# Tuning a minibinder against an Anaplasma DUF4164 protein

The target is a DUF4164 family protein from Anaplasma phagocytophilum.

Target sequence: MIYNNLCDGFLLGISLEMGEIEEYSESLRRSFDKLSGALAARFGISSQNSTNSQLSELLSKVDELSARNAELEQELLNLKATCDEWKVTCSELIAKLDASIEVIRPILELEKN

Starting minibinder: SLSIELLEELIEEFEEALELFDSVGKKKSKPFKKEVKKLEKKISKSGKGGKKLKEKVKEVKKEMAEPFKAFEAKRKEYKELLEEVKQMLKEKK

The two are predicted to dock like this:
């Protein structure tokens, strides 16, 4: 397990997004159960069959939206990983140039004098 | 004191370092900006549910701006030093 600020913040962000989707799914399910009960009481078996079909369709939509959101989160994770790699590469290049400059600049100053 | 041969070697090293810097700029910063724009478009098409993802993409953009700025500043510094070395070589010839 890697313990650093970048990993900790990234994992926390992922956890919050997945938790919010699960809470939305539960809230929708509870609301639909209430609606299904009210419709069944009012319209009988035919309305009950239509309500079950609507519930199945809504749950399918929730699954589809969850999958799409997870895909976007994975793309963000990939982008963040690319960003971190580029930051390391840039830092390494700058450090090499700094080292070269620190060696060469005094020599050039002596040559000017 | 520096010989013509040493100055020529320094110029070669500086130019190789600048090629590496240009390679990083072409290989990494342009595709990164493209991918950020692509992801922003996808998130916008998702509607209201993408608000947190938009904020996170915005943070990634902000996080990269400073390293890119530092990279460009160092590149300019190195290029100015290269011009000093080239001027010295010209004066010795």
């Amino acid at each position: 397990m890697i313990y650093n600020n970048l990993c900790d913040g990234f994992l926390l962000g992922i956890s919050l997004e997945m938790g919010e989707i699960e809470e939305y799914s539960e809230s929708l399910r509870r609301s639909f159960d209430k609606l299904s009960g009210a419709l069944a009481a009012r319209f009988g078996i035919s309305s009950q069959n239509s309500t079950n079909s609507q519930l199945s369709e809504l749950l399918s939509k929730v699954d589809e939206l969850s999958a799409r959101n997870a895909e976007l989160e994975q793309e963000l994770l990939n982008l963040k990983a690319t960003c971190d790699e580029w930051k390391v590469t840039c830092s390494e290049l700058i450090a090499k140039l700094d080292a070269s400059i620190e060696v060469i600049r005094p020599i050039l100053e002596l040559e000017k004098n | 004191s520096l010989s013509i041969e040493l100055l020529e070697e320094l110029i070669e090293e500086f130019e190789e370092a600048l090629e590496l810097f240009d390679s990083v700029g072409k290989k990494k910063s342009k595709p990164f900006k493209k991918e950020v724009k692509k992801l922003e478009k996808k998130i916008s098409k998702s509607g209201k549910g993408g608000k947190k993802l938009k904020e996170k993409v915005k943070e990634v953009k902000k996080e990269m701006a400073e390293p890119f700025k530092a990279f460009e500043a160092k590149r300019k510094e190195y290029k100015e030093l290269l011009e000093e070395v080239k001027q010295m070589l010209k004066e010795k010839k």

All structures and outcomes here are computed predictions, not laboratory measurements.

## Design 1: M64I

Would M64I bind better or worse than the parent, meaning the best design so far?

Prediction: about the same, so the starting design remains the parent. In the binder's second helix, M64 rests against the target's C83 and W86. Isoleucine, also hydrophobic, keeps those contacts and reaches K87 without apparent benefit.

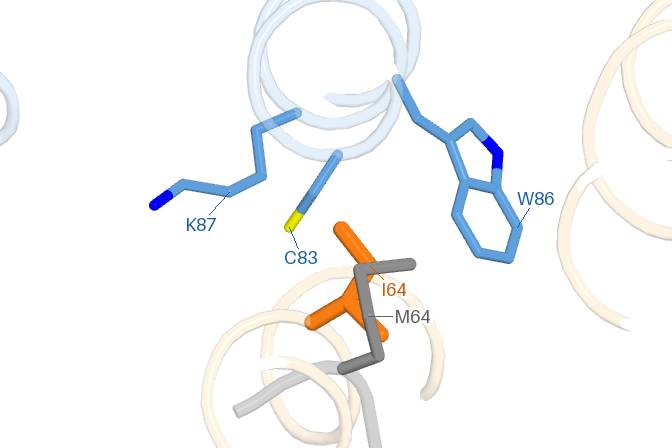
M64I beside target C83, W86 and K87, with the old side chain gray, the new one orange and target residues blue. Throughout, dashed lines are the polar contacts of just the one model drawn; the discussion ignores those that don't recur across predictions.

## Design 2: I43L

What effect should I43L have on binding?

Prediction: none, and the parent stays. This first-helix position only grazes the target's L72 with either side chain, so moving a methyl branch probably matters little.

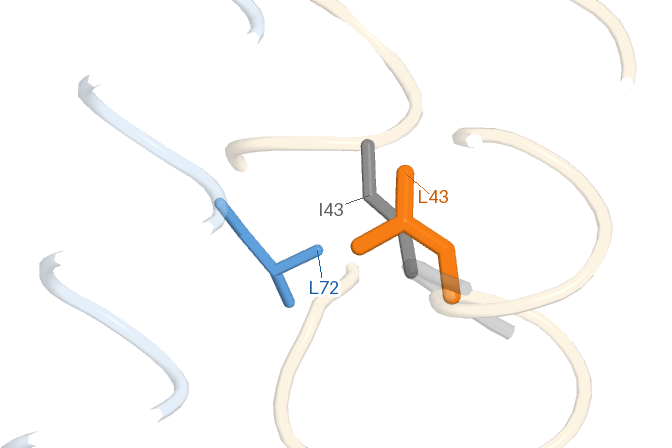
I43L beside target L72.

## Design 3: V60W

Is V60W a favorable swap?

Prediction: neutral, so it is not kept. Valine in the second helix touches the target's L79, while tryptophan also covers L76, K80 and C83. Binder V24, V36 and K42 lose packing, which may cancel the gain.

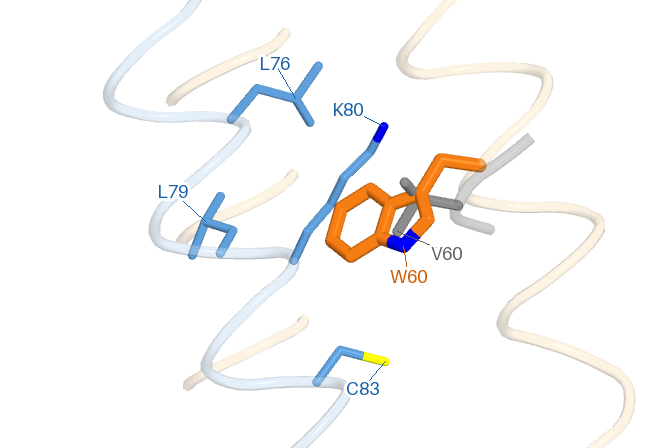
V60W with target L76, L79, K80 and C83.

## Design 4: K28E

Is K28E an improvement on the parent?

Prediction: no, it is on par and is set aside. Both side chains lean on the target's W86 from the first helix, suggesting that this contact depends more on their carbon stems than on charge.

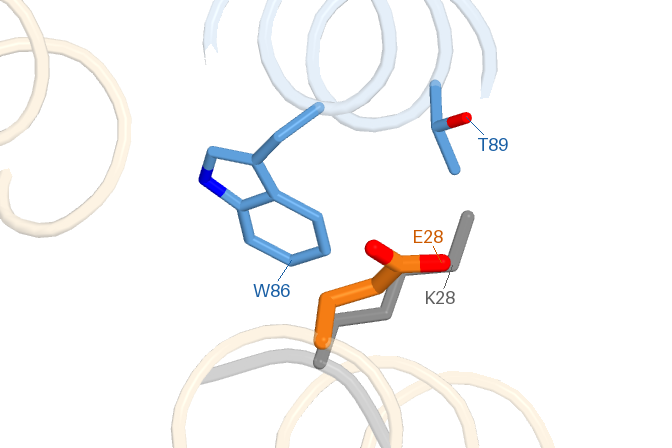
K28E near target W86 and T89.

## Design 5: L39F

Would L39F bind better or worse than the parent?

Prediction: neither, so leucine stays. From the first helix it meets the target's E75 and L76, and phenylalanine adds L72 and L79. Binder V36 and V60 lose hold of that same L79, so the ring may mostly redistribute packing.

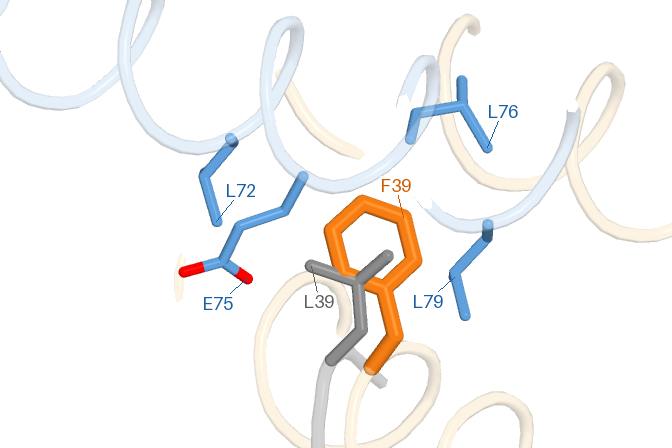
L39F among target L72, E75, L76 and L79.

## Design 6: E35A

What is the expected effect of E35A?

Prediction: no change in binding, and no new parent. Glutamate and alanine both sit at the fringe of the target's L79, so trimming this first-helix side chain appears to remove little of use.

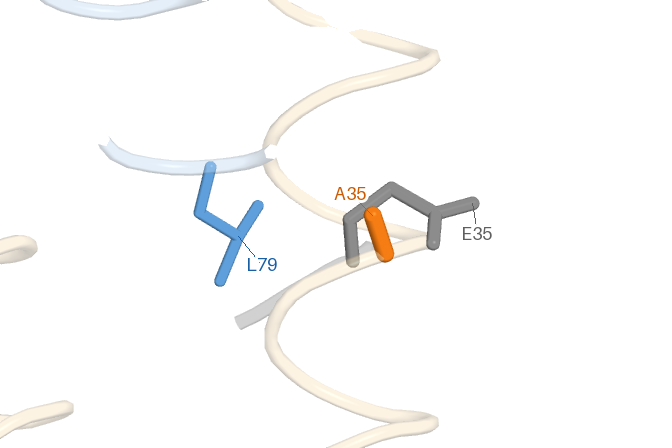
E35A beside target L79.

## Design 7: S29R

Does S29R favor binding?

Prediction: it is neutral and is left behind. Serine in the first helix only brushes the target's W86. Arginine can stack on aromatic rings, but here it stays just as marginal.

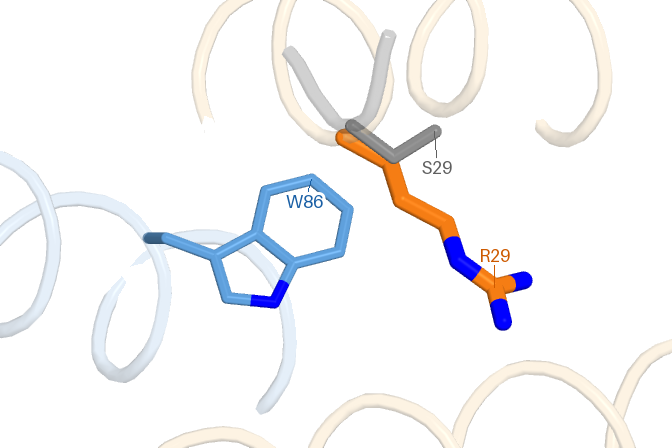
S29R near target W86.

## Design 8: G25A

Does G25A improve on the parent?

Prediction: yes, and it becomes the new parent. Glycine has no steady target contact, whereas alanine's methyl group meets the target's W86. Binder M64 also gains a backbone hydrogen bond to that tryptophan, while other contacts come and go. The added packing may explain the gain, along with alanine's tendency to steady a helix, here the first.

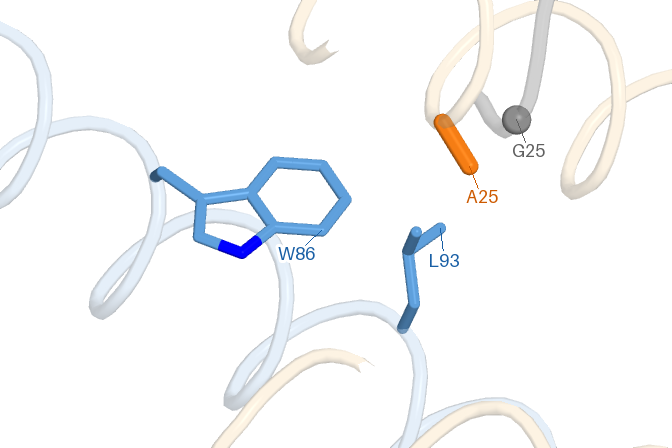
G25A with target W86 and L93, the old binder overlaid on the new pose.

## Design 9: E84D

Would E84D bind better or worse than the new parent?

Prediction: about the same, so glutamate stays. Late in the second helix, the shorter aspartate still touches the target's L108 but loses the salt bridge to K112, which therefore seems dispensable.

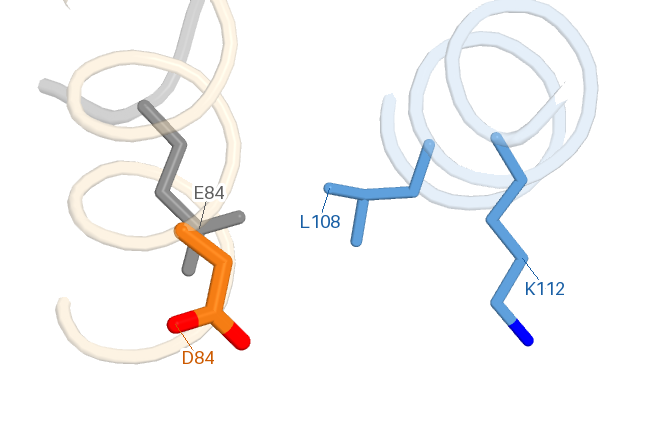
E84D beside target L108 and K112.

## Design 10: Y78S

How is Y78S expected to affect binding?

Prediction: binding weakens, and the swap is dropped. Tyrosine in the second helix spans the target's L97, S100, I101 and I104, while serine reaches only L97. A small polar side chain probably leaves too much of this largely hydrophobic patch uncovered.

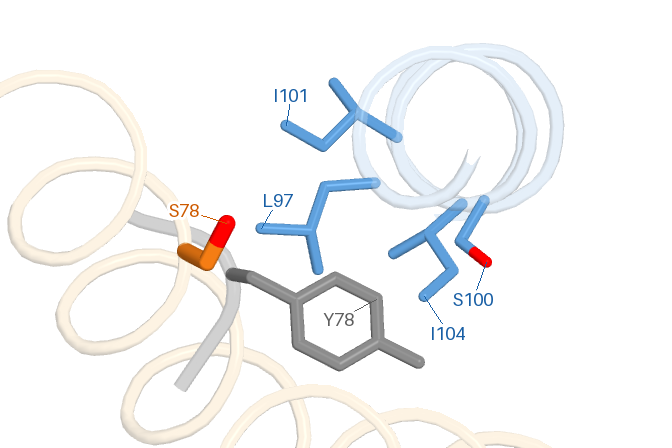
Y78S with target L97, S100, I101 and I104.

## Design 11: F14Y + K28R + K42R

Is F14Y + K28R + K42R a favorable combination?

Prediction: no, it is unfavorable, and these first-helix swaps are discarded. Binder R28 and R42 add salt bridges to the target's E85 and E71, respectively. However, position 42 loses packing against target E75, and position 14 keeps target I104 but loses S100 and V103. Lost packing may outweigh the new charge pairs, though no single swap can be blamed.

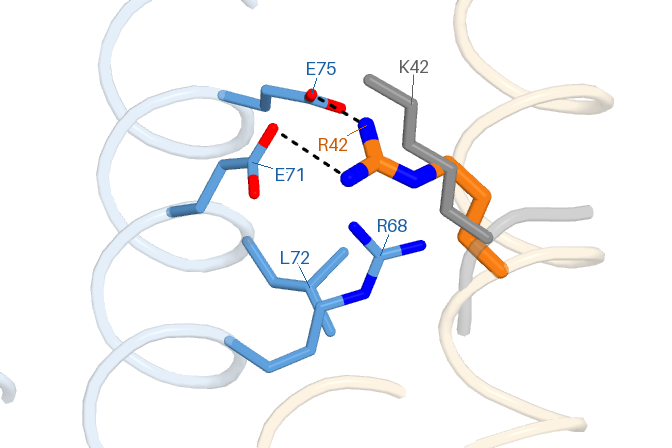
K42R among target R68, E71, L72 and E75.

## Design 12: F68G

Is F68G an improvement on the parent?

Prediction: yes, and it joins G25A in the parent. Phenylalanine in the second helix lies against the target's W86, whereas glycine hardly reaches W86 or C90. The contacts do not explain the gain, although relief of crowding around the tryptophan is one possibility.

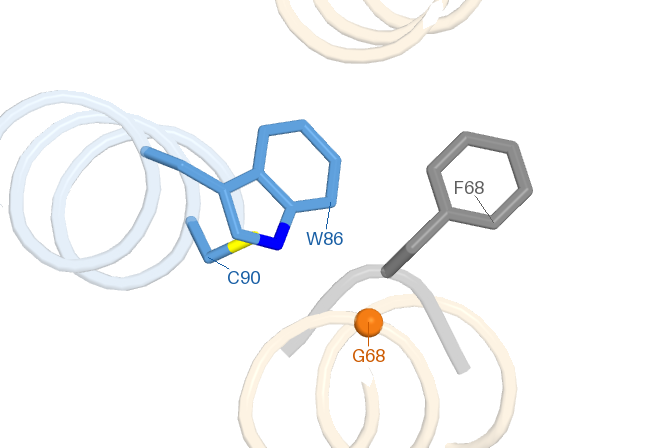
F68G near target W86 and C90.

## Design 13: F14L

Would F14L bind better or worse than the parent?

Prediction: neither, so phenylalanine stays. Leucine gives up the target's V103 but holds I104, suggesting that a smaller hydrophobic side chain suffices at this first-helix site.

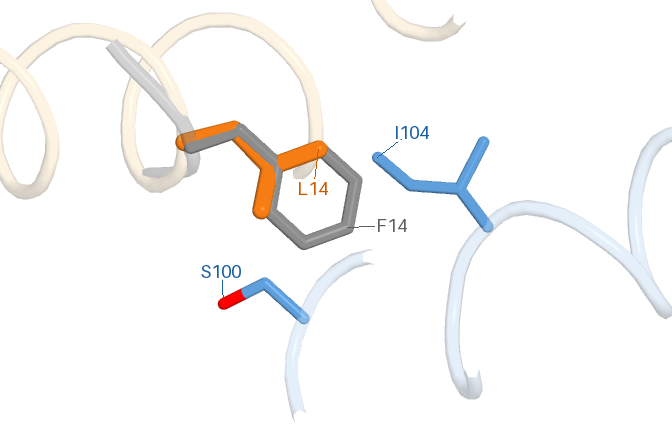
F14L with target S100 and I104, the old binder overlaid on the new pose.

## Design 14: K92R

What should K92R do to binding?

Prediction: nothing of note, and the parent stands. At the end of the second helix, arginine preserves lysine's salt bridge to the target's E111 and adds some packing there. Either positive residue seems to serve.

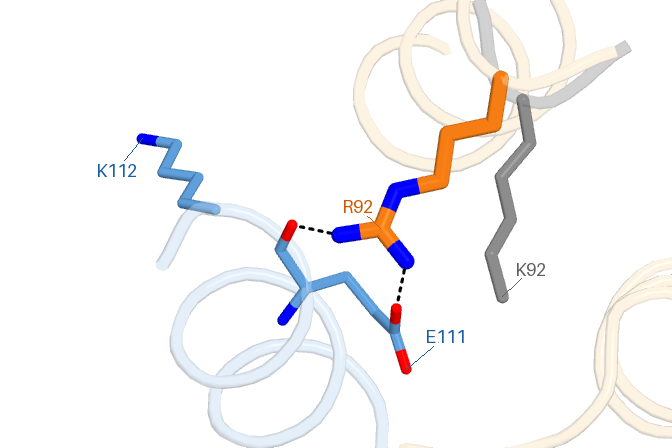
K92R with target E111 and K112, the old binder overlaid on the new pose.

## Design 15: E35T + L53S + A70V

Is E35T + L53S + A70V favorable for binding?

Prediction: no, it is unfavorable and is not kept. Binder T35 gains packing with the target's L79, as does binder V70 with target I94. Serine at second-helix position 53, however, loses leucine's contacts with target L72 and E73. That loss is a plausible cause, but the swap is not tested alone.

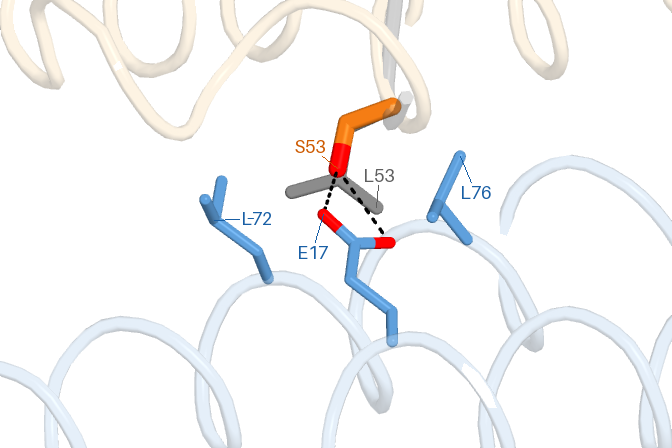
L53S with target E17, L72 and L76, the old binder overlaid on the new pose.

## Design 16: K74E + Y78M + M88F

Does K74E + Y78M + M88F improve on the parent?

Prediction: no, it is on par, so these second-helix swaps go no further. Position 74 trades a salt bridge with the target's D98 for a like-charge pairing. Binder M78 still covers target L97, S100 and I101 but misses I104, while binder F88 adds target K112. Gains and losses may offset each other.

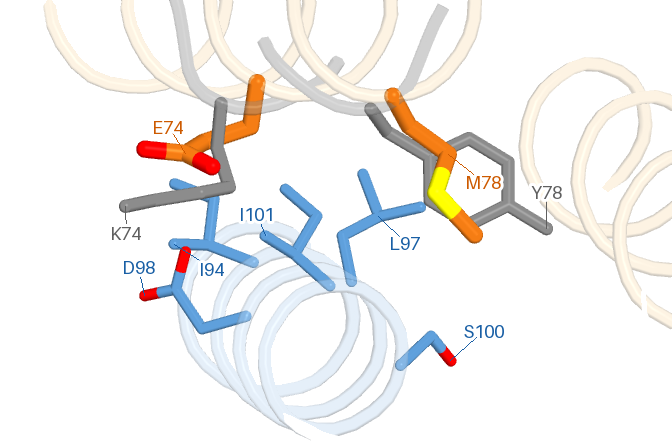
K74E + Y78M with target I94, L97, D98, S100 and I101, the old binder overlaid on the new pose.

## Design 17: L39E

Would L39E bind better or worse than the parent?

Prediction: worse, so leucine remains. Glutamate exchanges contact with the target's L76 for L79 and puts a negative charge beside E75. Since phenylalanine is tolerated here, repulsion and lost hydrophobic character are the likely problems.

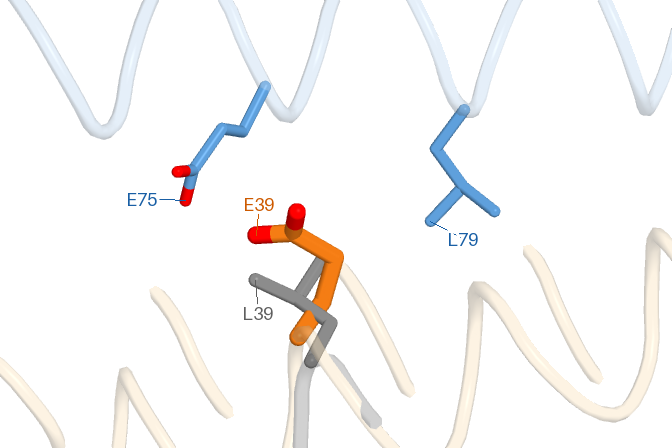
L39E with target E75 and L79, the old binder overlaid on the new pose.

## Design 18: R75K

What effect is expected from R75K?

Prediction: none, and arginine stays. Both side chains are positive and only skim the target's L97 from the second helix, so little changes locally.

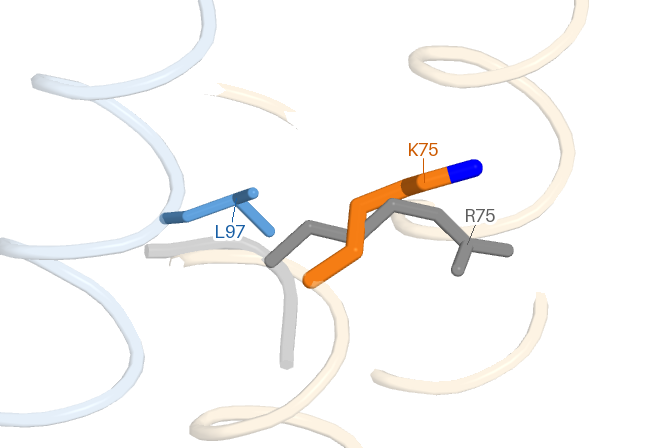
R75K near target L97, the old binder overlaid on the new pose.

## Design 19: F21I + P67A + Y78F

Is F21I + P67A + Y78F a favorable change?

Prediction: yes, and all three swaps carry forward. In the first helix, I21 keeps the target's L93 and L97 but releases K96. In the second, A67 keeps target K87 and C90 but releases W86. Binder F78 preserves tyrosine's contacts, and binder F71 gains target C90 and I94. Removing proline may regularize the helix, and losing a hydroxyl may suit the hydrophobic patch, but the credit belongs to the group.

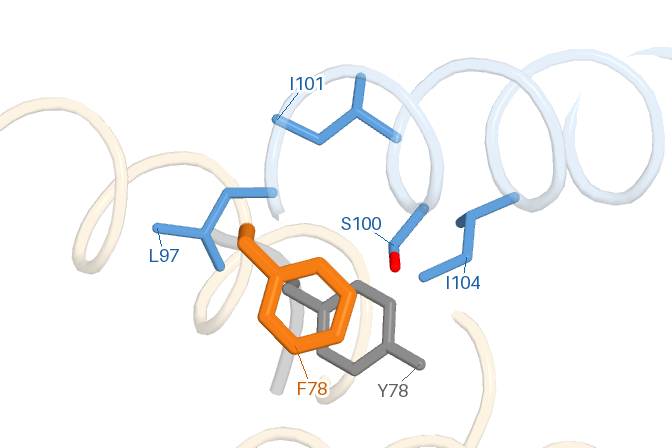
Y78F with target L97, S100, I101 and I104.

## What this target wants from a binder

The best design overall is design 19, carrying F21I + G25A + P67A + F68G + Y78F. It is predicted to bind far better than the start, with a confidently modelled interface.

Final sequence: SLSIELLEELIEEFEEALELIDSVAKKKSKPFKKEVKKLEKKISKSGKGGKKLKEKVKEVKKEMAEAGKAFEAKRKEFKELLEEVKQMLKEKK

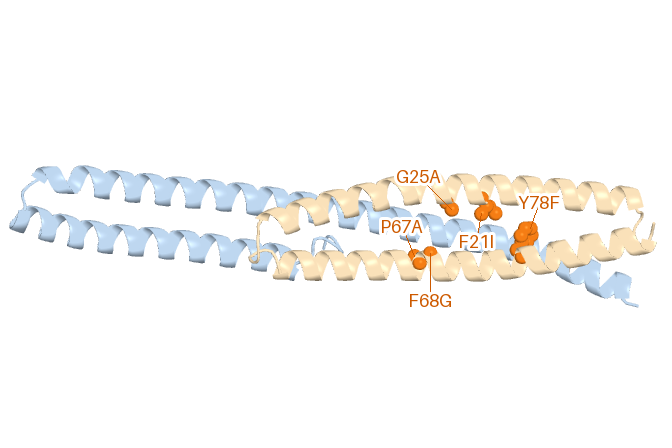
The final complex, with the target pale blue, the binder pale orange and side chains that differ from the start as orange spheres.

The predictions favor a long hydrophobic face laid along the target's helix. Binder F32, L39, L53 and V60 cover the target from L72 to C83. Binder F14, I21, F71 and F78 cover its C90 to I104 stretch, and binder L81, V85 and M88 meet its L108. Position 78 appears to need a large, mostly nonpolar side chain, while leucine or phenylalanine suits positions 14 and 39.

Around the target's W86, the predictions favor small binder residues: alanine at 25, glycine at 68 and, as part of a combination, alanine at 67. Binder K42, E63, K74, E77 and K92 supply flanking salt bridges, though the designs that add a bridge to target E71 fare worse overall.

The changes to avoid, by these predictions, are an acid at binder position 39, a small polar residue at 78 and, less certainly, one at 53. Extra bulk at 39 or 60 brings no predicted gain, so fit appears to matter more than size.